The target is a bacterial GntR C-terminal domain-containing protein.

Target sequence: MHWTKEVFVTPFKEDLMEVANLRVLLECHALKLSIDNGDTDWEGNLVSAHHKLSSMEQKMLSGDDSQKEDWKRYDWEFHLALIEACGSRNLISLHSVLYDKYLRYQMLMLTHRGQEAADEHKKMLEAALDRNVEAATKTLTVHIEKGLEHTLAAF

Starting nanobody, numbered sequentially along the chain: QVQLVESGGGLVQPGGSLRLSCAASGFDFSGTFMNWVRQPPGKGLEWVSDISGLGFKKTYVDSVEGRFTIIRDNDKKMVYLQMTSLKTEDTAVYYCAKDDGGGGIDDLDHEGQGTQVTVSS

Predicted complex (target, then binder):
């Protein structure tokens, strides 16, 4: 069976856009709940997760791509840590499904956004520690939407 | 340089409709939250609505929820505010603004002249 690139790519683009839209909906709500509920242990876990991610981002920015699998893990752990105090196991489970699917699209297209994404991660951390729900959810929305736009440009 | 040019204001009766437009240039439009803010006569600025870069997230102040719709067209670098069921308290100069990341009205960049909306019998 022969398939053209256009036929194959179009359904994936639509799916990725839907996944990103659902991520914005669910993760912003989860992040709000997490900021409202999070305690000092949550803050400590979040700082730790960001440190590991930031260290890997700096290696990748210096041209060391050998750490791509560790970067994927630390990116996931940071985003999970942001919402881990949300108080809903089902919401965390749904987030995990959507995040895994989104990341697979990004890795398939061999794309990462470098310093811009690292800056967004730092802004999310700072807003979360300041308990600034508005800044945190706006930064998360920008992060997801720019990631989508970058991945779509690679098709 | 950032430019924001508002248009579409006018005089309408209560219950009427207007569509405001904002032409934007000089920044990463599709990566930026865009906002409408307004200044009623003799009062300070108040936030009305925002929309994320790709439009996945939209929010409104409670007093306009269900009556106003924020829309963006990234190809044309335009933001719109579709206003319906207008009330006298909606009378104001309306500005569009880009979000500089601070999360509050003081962190919005509104460099345009604005467009006057007057709702009067």
């Amino acid at each position: 069976m022969h398939w053209t690139k256009e036929v194959f790519v179009t359904p994936f683009k639509e799916d990725l856009m839907e996944v990103a839209n659902l991520r914005v909906l669910l993760e912003c709500h989860a992040l709000k709940l997490s900021i409202d509920n999070g305690d000092t242990d949550w803050e400590g876990n979040l700082v730790s997760a960001h440190h590991k991610l930031s260290s890997m981002e700096q290696k990748m920015l210096s041209g060391d791509d050998s750490q791509k699998e560790d970067w994927k893990r630390y990116d996931w752990e940071f985003h999970l840590a942001l919402i881990e105090a949300c108080g809903s196991r089902n919401l965390i489970s749904l987030h995990s499904v959507l995040y895994d699917k989104y990341l697979r699209y990004q890795m398939l297209m061999l794309t990462h956004r470098g310093q811009e994404a690292a800056d967004e991660h730092k802004k999310m951390l700072e807003a979360a520690l300041d308990r600034n729900v508005e800044a945190a959810t706006k930064t998360l929305t920008v992060h997801i939407e720019k990631g989508l736009e970058h991945t779509l440009a690679a098709f | 340089q950032v430019q924001l040019v508002e248009s579409g204001g006018g005089l309408v009766q209560p219950g009427g409709s207007l569509r405001l437009s904002c032409a934007a240039s000089g920044f990463d439009f599709s990566g930026t939250f865009m906002n409408w803010v307004r200044q009623p006569p003799g009062k300070g600025l108040e936030w009305v609505s925002d929309i994320s870069g790709l439009g996945f997230k939209k929010t409104y102040v409670d007093s306009v929820e269900g009556r106003f719709t924020i829309i963006r067209d990234n190809d044309k670098k335009m933001v719109y505010l579709q206003m319906t069921s207008l009330k006298t308290e909606d009378t104001a100069v309306y500005y569009c603004a880009k979000d500089d990341g601070g999360g509050g009205i003081d962190d919005l960049d509104h460099e345009g002249q604005g467009t006057q909306v007057t709702v009067s019998s």

All structures here, and all judgments of whether an edit strengthens, weakens or preserves binding, are computed rather than measured.

## Candidate 1: N35->W + G102->I

The predicted binding change for N35->W + G102->I is a decrease. Binder position 35 only grazes the target's K138, even as a bulky tryptophan. Isoleucine at 102 gives up glycine's light touch on target N132, and binder K57 loses its packing against target C28. The added bulk appears to buy nothing, and the starting sequence remains the working design.

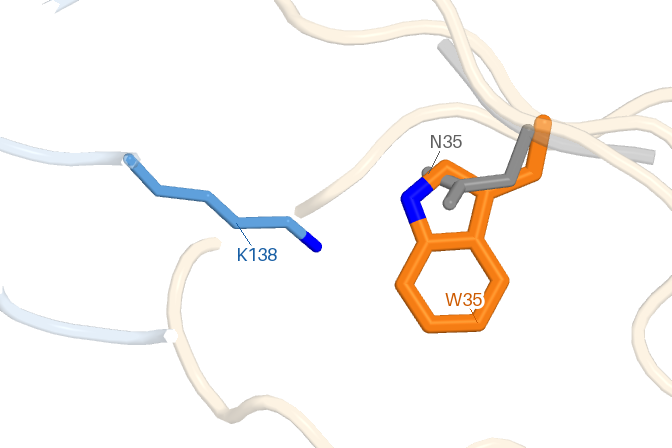
N35->W beside target K138, with the old side chain in gray, the new one in orange and target residues in blue. Only one of the repeated predictions is pictured each time, with dashes for its possible hydrogen bonds; a bond that most other predictions lack is treated as absent in the text.

## Candidate 2: G55->S + D100->N

Carrying G55->S + D100->N, the binder is predicted to bind better than the working design. Position 55 still just brushes target E145, and position 100 has no stable partner before or after. The gain appears nearby, where the backbone of binder G102 now hydrogen-bonds to target N132. Removing the charge at 100 may help that loop settle, though either edit could be responsible. Both are carried forward.

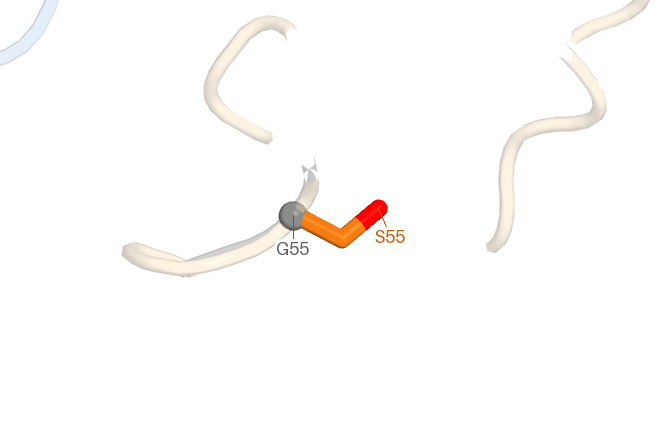
G55->S, with no target residue close enough to be drawn.

## Candidate 3: S52->G + F56->L

S52->G + F56->L, compared with the working design, is predicted to reduce affinity sharply. Binder S52 hydrogen-bonds to target E145, while F56 lies against A20, N21, V24, E145 and L148 on the target's helices. Glycine has no hydroxyl to offer, and leucine lacks the broad aromatic face. Either loss could matter, but the variant cannot be placed reliably on the target, so its contacts are unknown. Neither edit is kept.

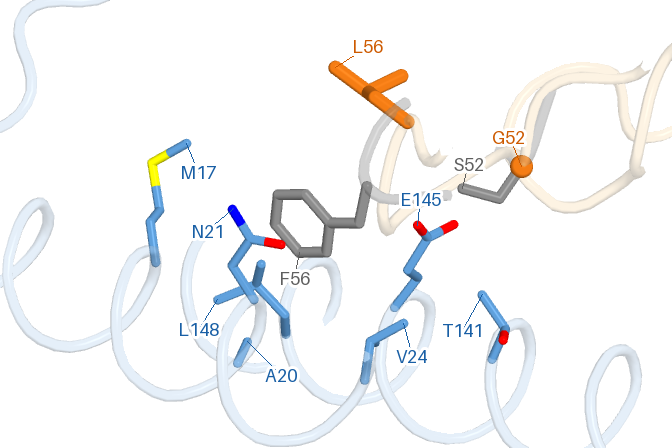
S52->G + F56->L overlaid on the earlier design's pose, with target M17, A20, N21, V24, T141, E145 and L148.

## Candidate 4: K57->F + D106->E + D107->S

If K57->F + D106->E + D107->S is applied, binding is expected to fall steeply. The contacts do not explain why. Phenylalanine keeps lysine's contact with target C28 and adds V24, and the backbone of binder G104 gains a hydrogen bond to target E134. Positions 106 and 107 make no lasting contact in either form. Despite the fuller-looking interface, the edits are dropped.

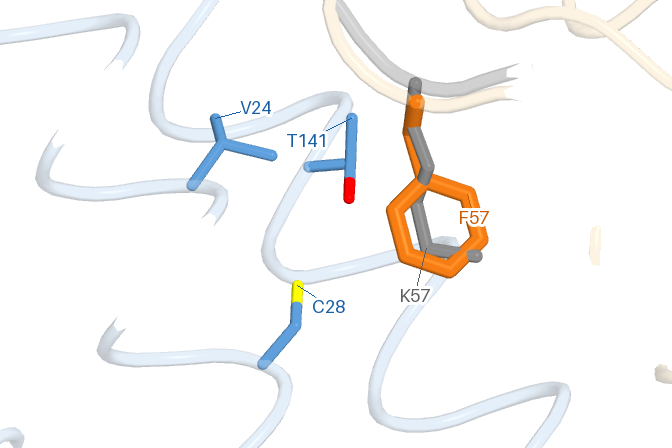
K57->F with target V24, C28 and T141.

## Candidate 5: G31->I + K57->L

For G31->I + K57->L, the computed change in binding is a large decrease. In the working design, G31 skims target V142 and K146, and K57 rests on target C28. The variant has no trustworthy bound structure. A branched side chain at 31 may crowd the interface, or position 57 may miss lysine's charge and flexibility. The working design stands.

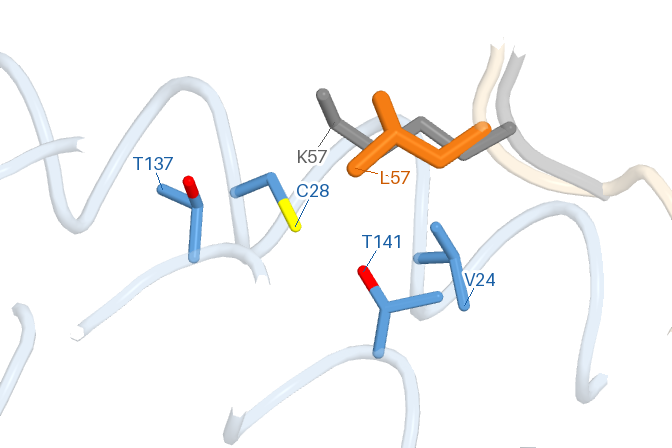
K57->L with target V24, C28, T137 and T141.

## Candidate 6: G101->L

With G101->L, the binder is predicted to bind more tightly than the working design. Glycine at 101 scarcely reaches target A135, whereas leucine nestles against target K123, K138 and V142. Lysines are charged only at their tips, so their hydrocarbon stems can join a valine in forming a nonpolar surface. Covering that surface probably explains the gain, which belongs to this edit alone. L101 joins the working design.

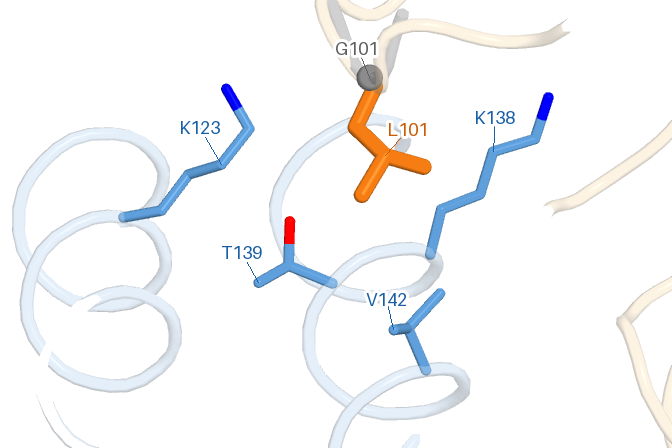
G101->L with target K123, K138, T139 and V142.

## Candidate 7: N100->D + L101->D + G103->R

Relative to the working design, N100->D + L101->D + G103->R is predicted to weaken affinity greatly. An aspartate near target lysines might seem attractive, but D101 only brushes K123 and A135, and the leucine's packing is gone. Position 100 loses a faint contact with target K123, and R103 retains only a light touch on target N132. Binder G102 also loses its hydrogen bond to N132. The lost packing and bond are plausible causes, and all three edits are discarded.

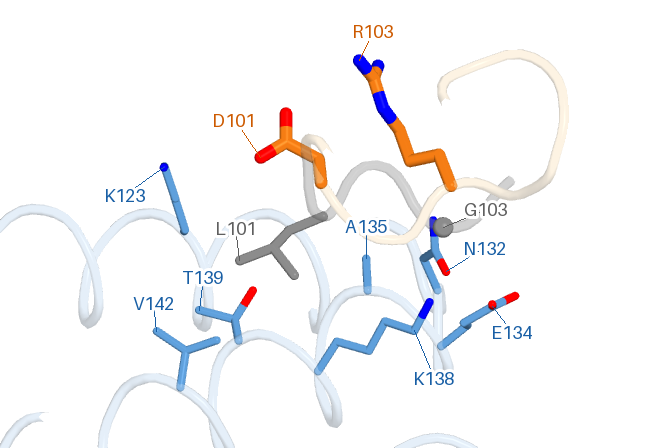
L101->D + G103->R with target K123, N132, E134, A135, K138, T139 and V142.

## Candidate 8: F33->G + K57->N

If the binder takes on F33->G + K57->N, predicted binding drops a long way. The ring of binder F33 covers target K138, T141 and V142, and K57 now leans on T141 too. Glycine removes the ring and asparagine shortens the reach at 57, which would likely leave this stretch of helix uncovered. No dependable pose is available to confirm that, and neither edit is retained.

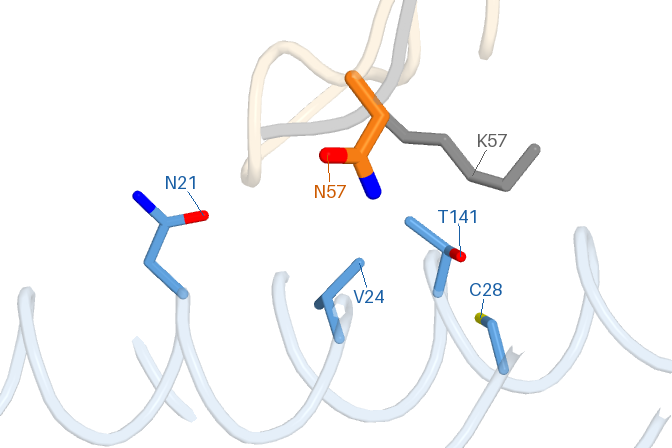
K57->N overlaid on the earlier design's pose, with target N21, V24, C28 and T141.

## Candidate 9: D106->E

The predicted binding change for D106->E is essentially none. Neither residue holds a contact with the target, and the edit keeps the negative charge while lengthening the side chain by one carbon. This suggests that the other edits in candidate 4 were behind its decline. The working design keeps D106.

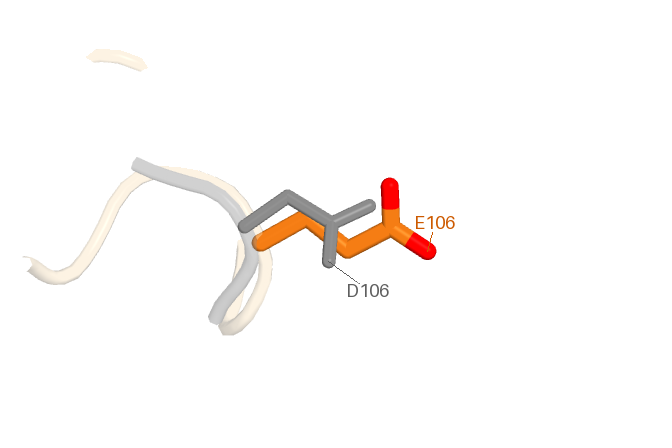
D106->E, with no target residue near enough to show.

## Candidate 10: G31->F + S55->R + G102->I

Carrying G31->F + S55->R + G102->I, the binder is expected to bind far worse than the working design. Each edit puts a large side chain where a small residue approaches the target: G31 near V142 and K146, S55 near E145, and G102 at its backbone bond to N132. Crowding or lost glycine flexibility could be to blame, but the variant's placement is too uncertain to tell. The edits are set aside.

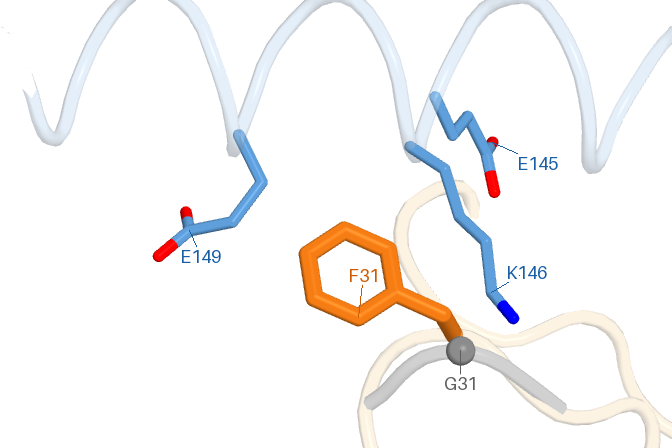
G31->F with target E145, K146 and E149.

## Candidate 11: D28->L

D28->L is predicted to leave affinity far below that of the working design. Binder D28 forms a salt bridge with target K146, while also sitting near the like-charged E116. Leucine removes both the attraction and the repulsion, and no convincing bound arrangement emerges. The salt bridge appears to be worth much more than the repulsion costs, so D28 stays.

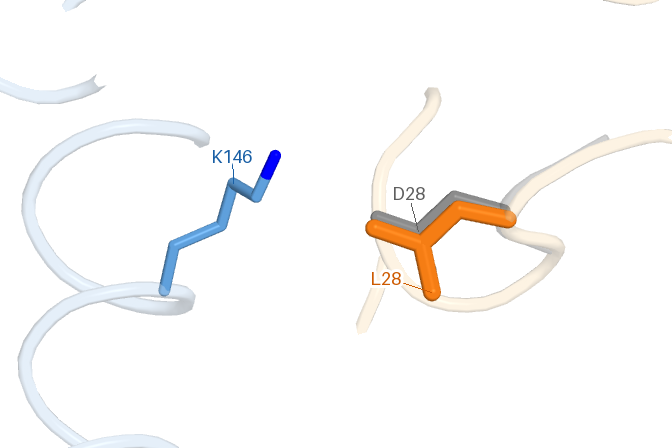
D28->L overlaid on the earlier design's pose, with target K146.

## Candidate 12: L54->F + K58->I + D106->E

When L54->F + K58->I + D106->E is applied, modelled binding goes up. F54 preserves leucine's backbone hydrogen bond to target E145 and its packing against E145, L148 and E149, and extends to M17. Binder F56 now meets M17 as well, though D28 comes near another like charge, target E149. Positions 58 and 106 have no steady partners, so the larger nonpolar patch is the likeliest explanation, although F54 is not tested alone. All three edits are carried forward.

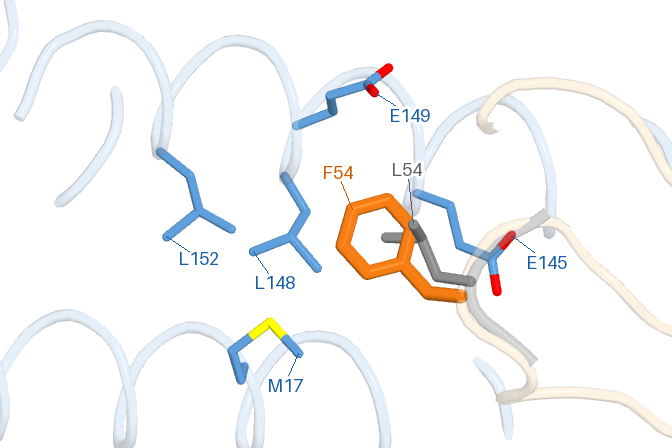
L54->F with target M17, E145, L148, E149 and L152.

## Candidate 13: S30->Y + L101->G

For S30->Y + L101->G, the computed effect on binding is a decrease. Tyrosine trades serine's hydrogen bond to target E149 for packing against the same residue. Glycine at 101 abandons the close fit with target K138 and V142, leaving glancing contacts with K123, A135 and T139. Binder F54 picks up target L152, but that apparently fails to compensate. The working design is unchanged.

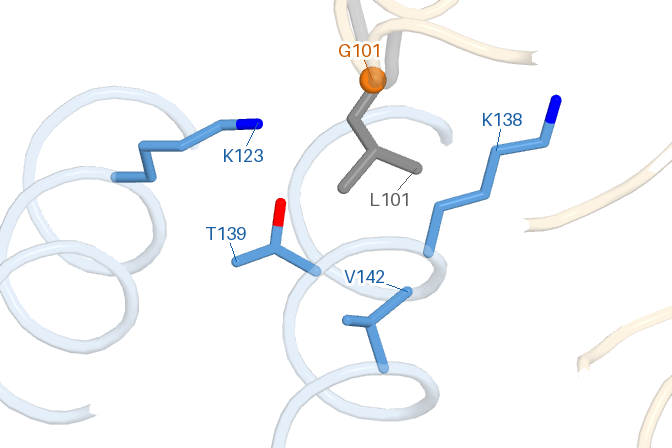
L101->G with target K123, K138, T139 and V142.

## Candidate 14: F54->R + K57->Q + L101->G

With F54->R + K57->Q + L101->G, the binder is predicted to bind much more weakly than the working design. R54 holds on to target E145 but loses M17, L148 and E149, and binder F56 also parts from M17. Q57 keeps target T141 and swaps C28 for V24, while G101 merely grazes A135. Losing nonpolar packing in two regions at once probably accounts for the decline. None of the edits is adopted.

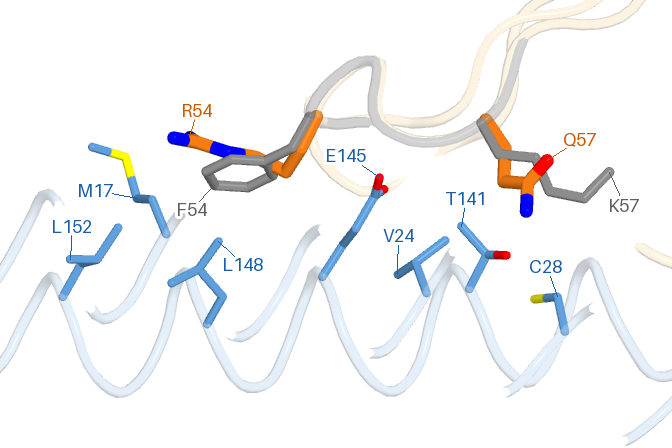
F54->R + K57->Q with target M17, V24, C28, T141, E145, L148 and L152.

## Candidate 15: S52->H + G102->I

S52->H + G102->I, set against the working design, is predicted to cut affinity severely. Both original residues make hydrogen bonds, S52 to target E145 and the G102 backbone to target N132. Histidine may be too large for serine's place, and isoleucine may restrict the loop's shape. The variant yields no reliable complex in which to check either idea, and it is rejected.

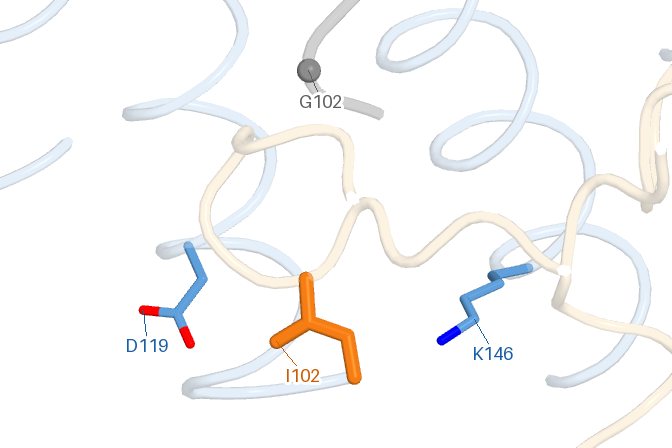
G102->I overlaid on the earlier design's pose, with target D119 and K146.

## What this target wants

The best design is candidate 12, which carries G55->S + D100->N + G101->L + L54->F + K58->I + D106->E. It is predicted to bind far better than the start, and its interface is modelled with confidence.

Final sequence: QVQLVESGGGLVQPGGSLRLSCAASGFDFSGTFMNWVRQPPGKGLEWVSDISGFSFKITYVDSVEGRFTIIRDNDKKMVYLQMTSLKTEDTAVYYCAKDNLGGGIEDLDHEGQGTQVTVSS

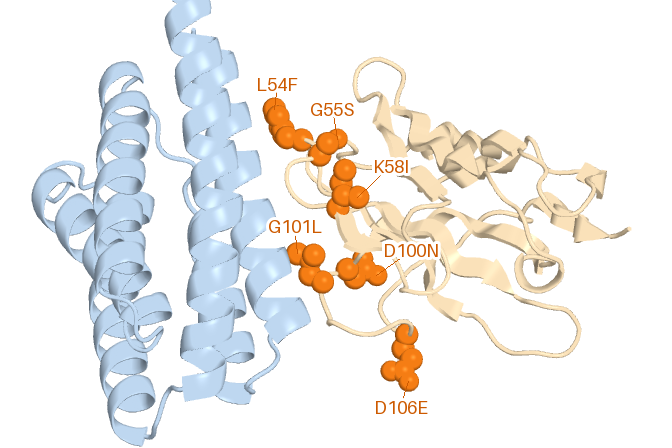
The whole final complex, with the target in pale blue, the binder in pale orange and side chains that differ from the start as orange spheres.

The predictions favor large nonpolar side chains at specific places along the target's helices. Aromatic F54 and F56 on the binder cover the surface around target M17 and L148, while binder F33 and L101 share target K138 and V142. Leucine at 101 is the only gain traced to a single edit.

Polar contacts surround this packing. The binder's acidic D28 pairs with target K146, and its D50 and D99, both untested, pair with K138. Small hydroxyl side chains at S30 and S52 bond to target E149 and E145 respectively, and E145 also engages the binder's backbone at 53, 54 and 56.

The predictions argue against removing the acid at 28 or stripping away the nonpolar packing. They also favor keeping glycine at 31 and 102, serine at 52, and lysine at 57, which lies against target C28 and T141. Every candidate that replaces one of these four fares worse, though always with other edits alongside. Added bulk looks most promising where it reaches nonpolar surface and leaves the existing hydrogen bonds and salt bridges intact.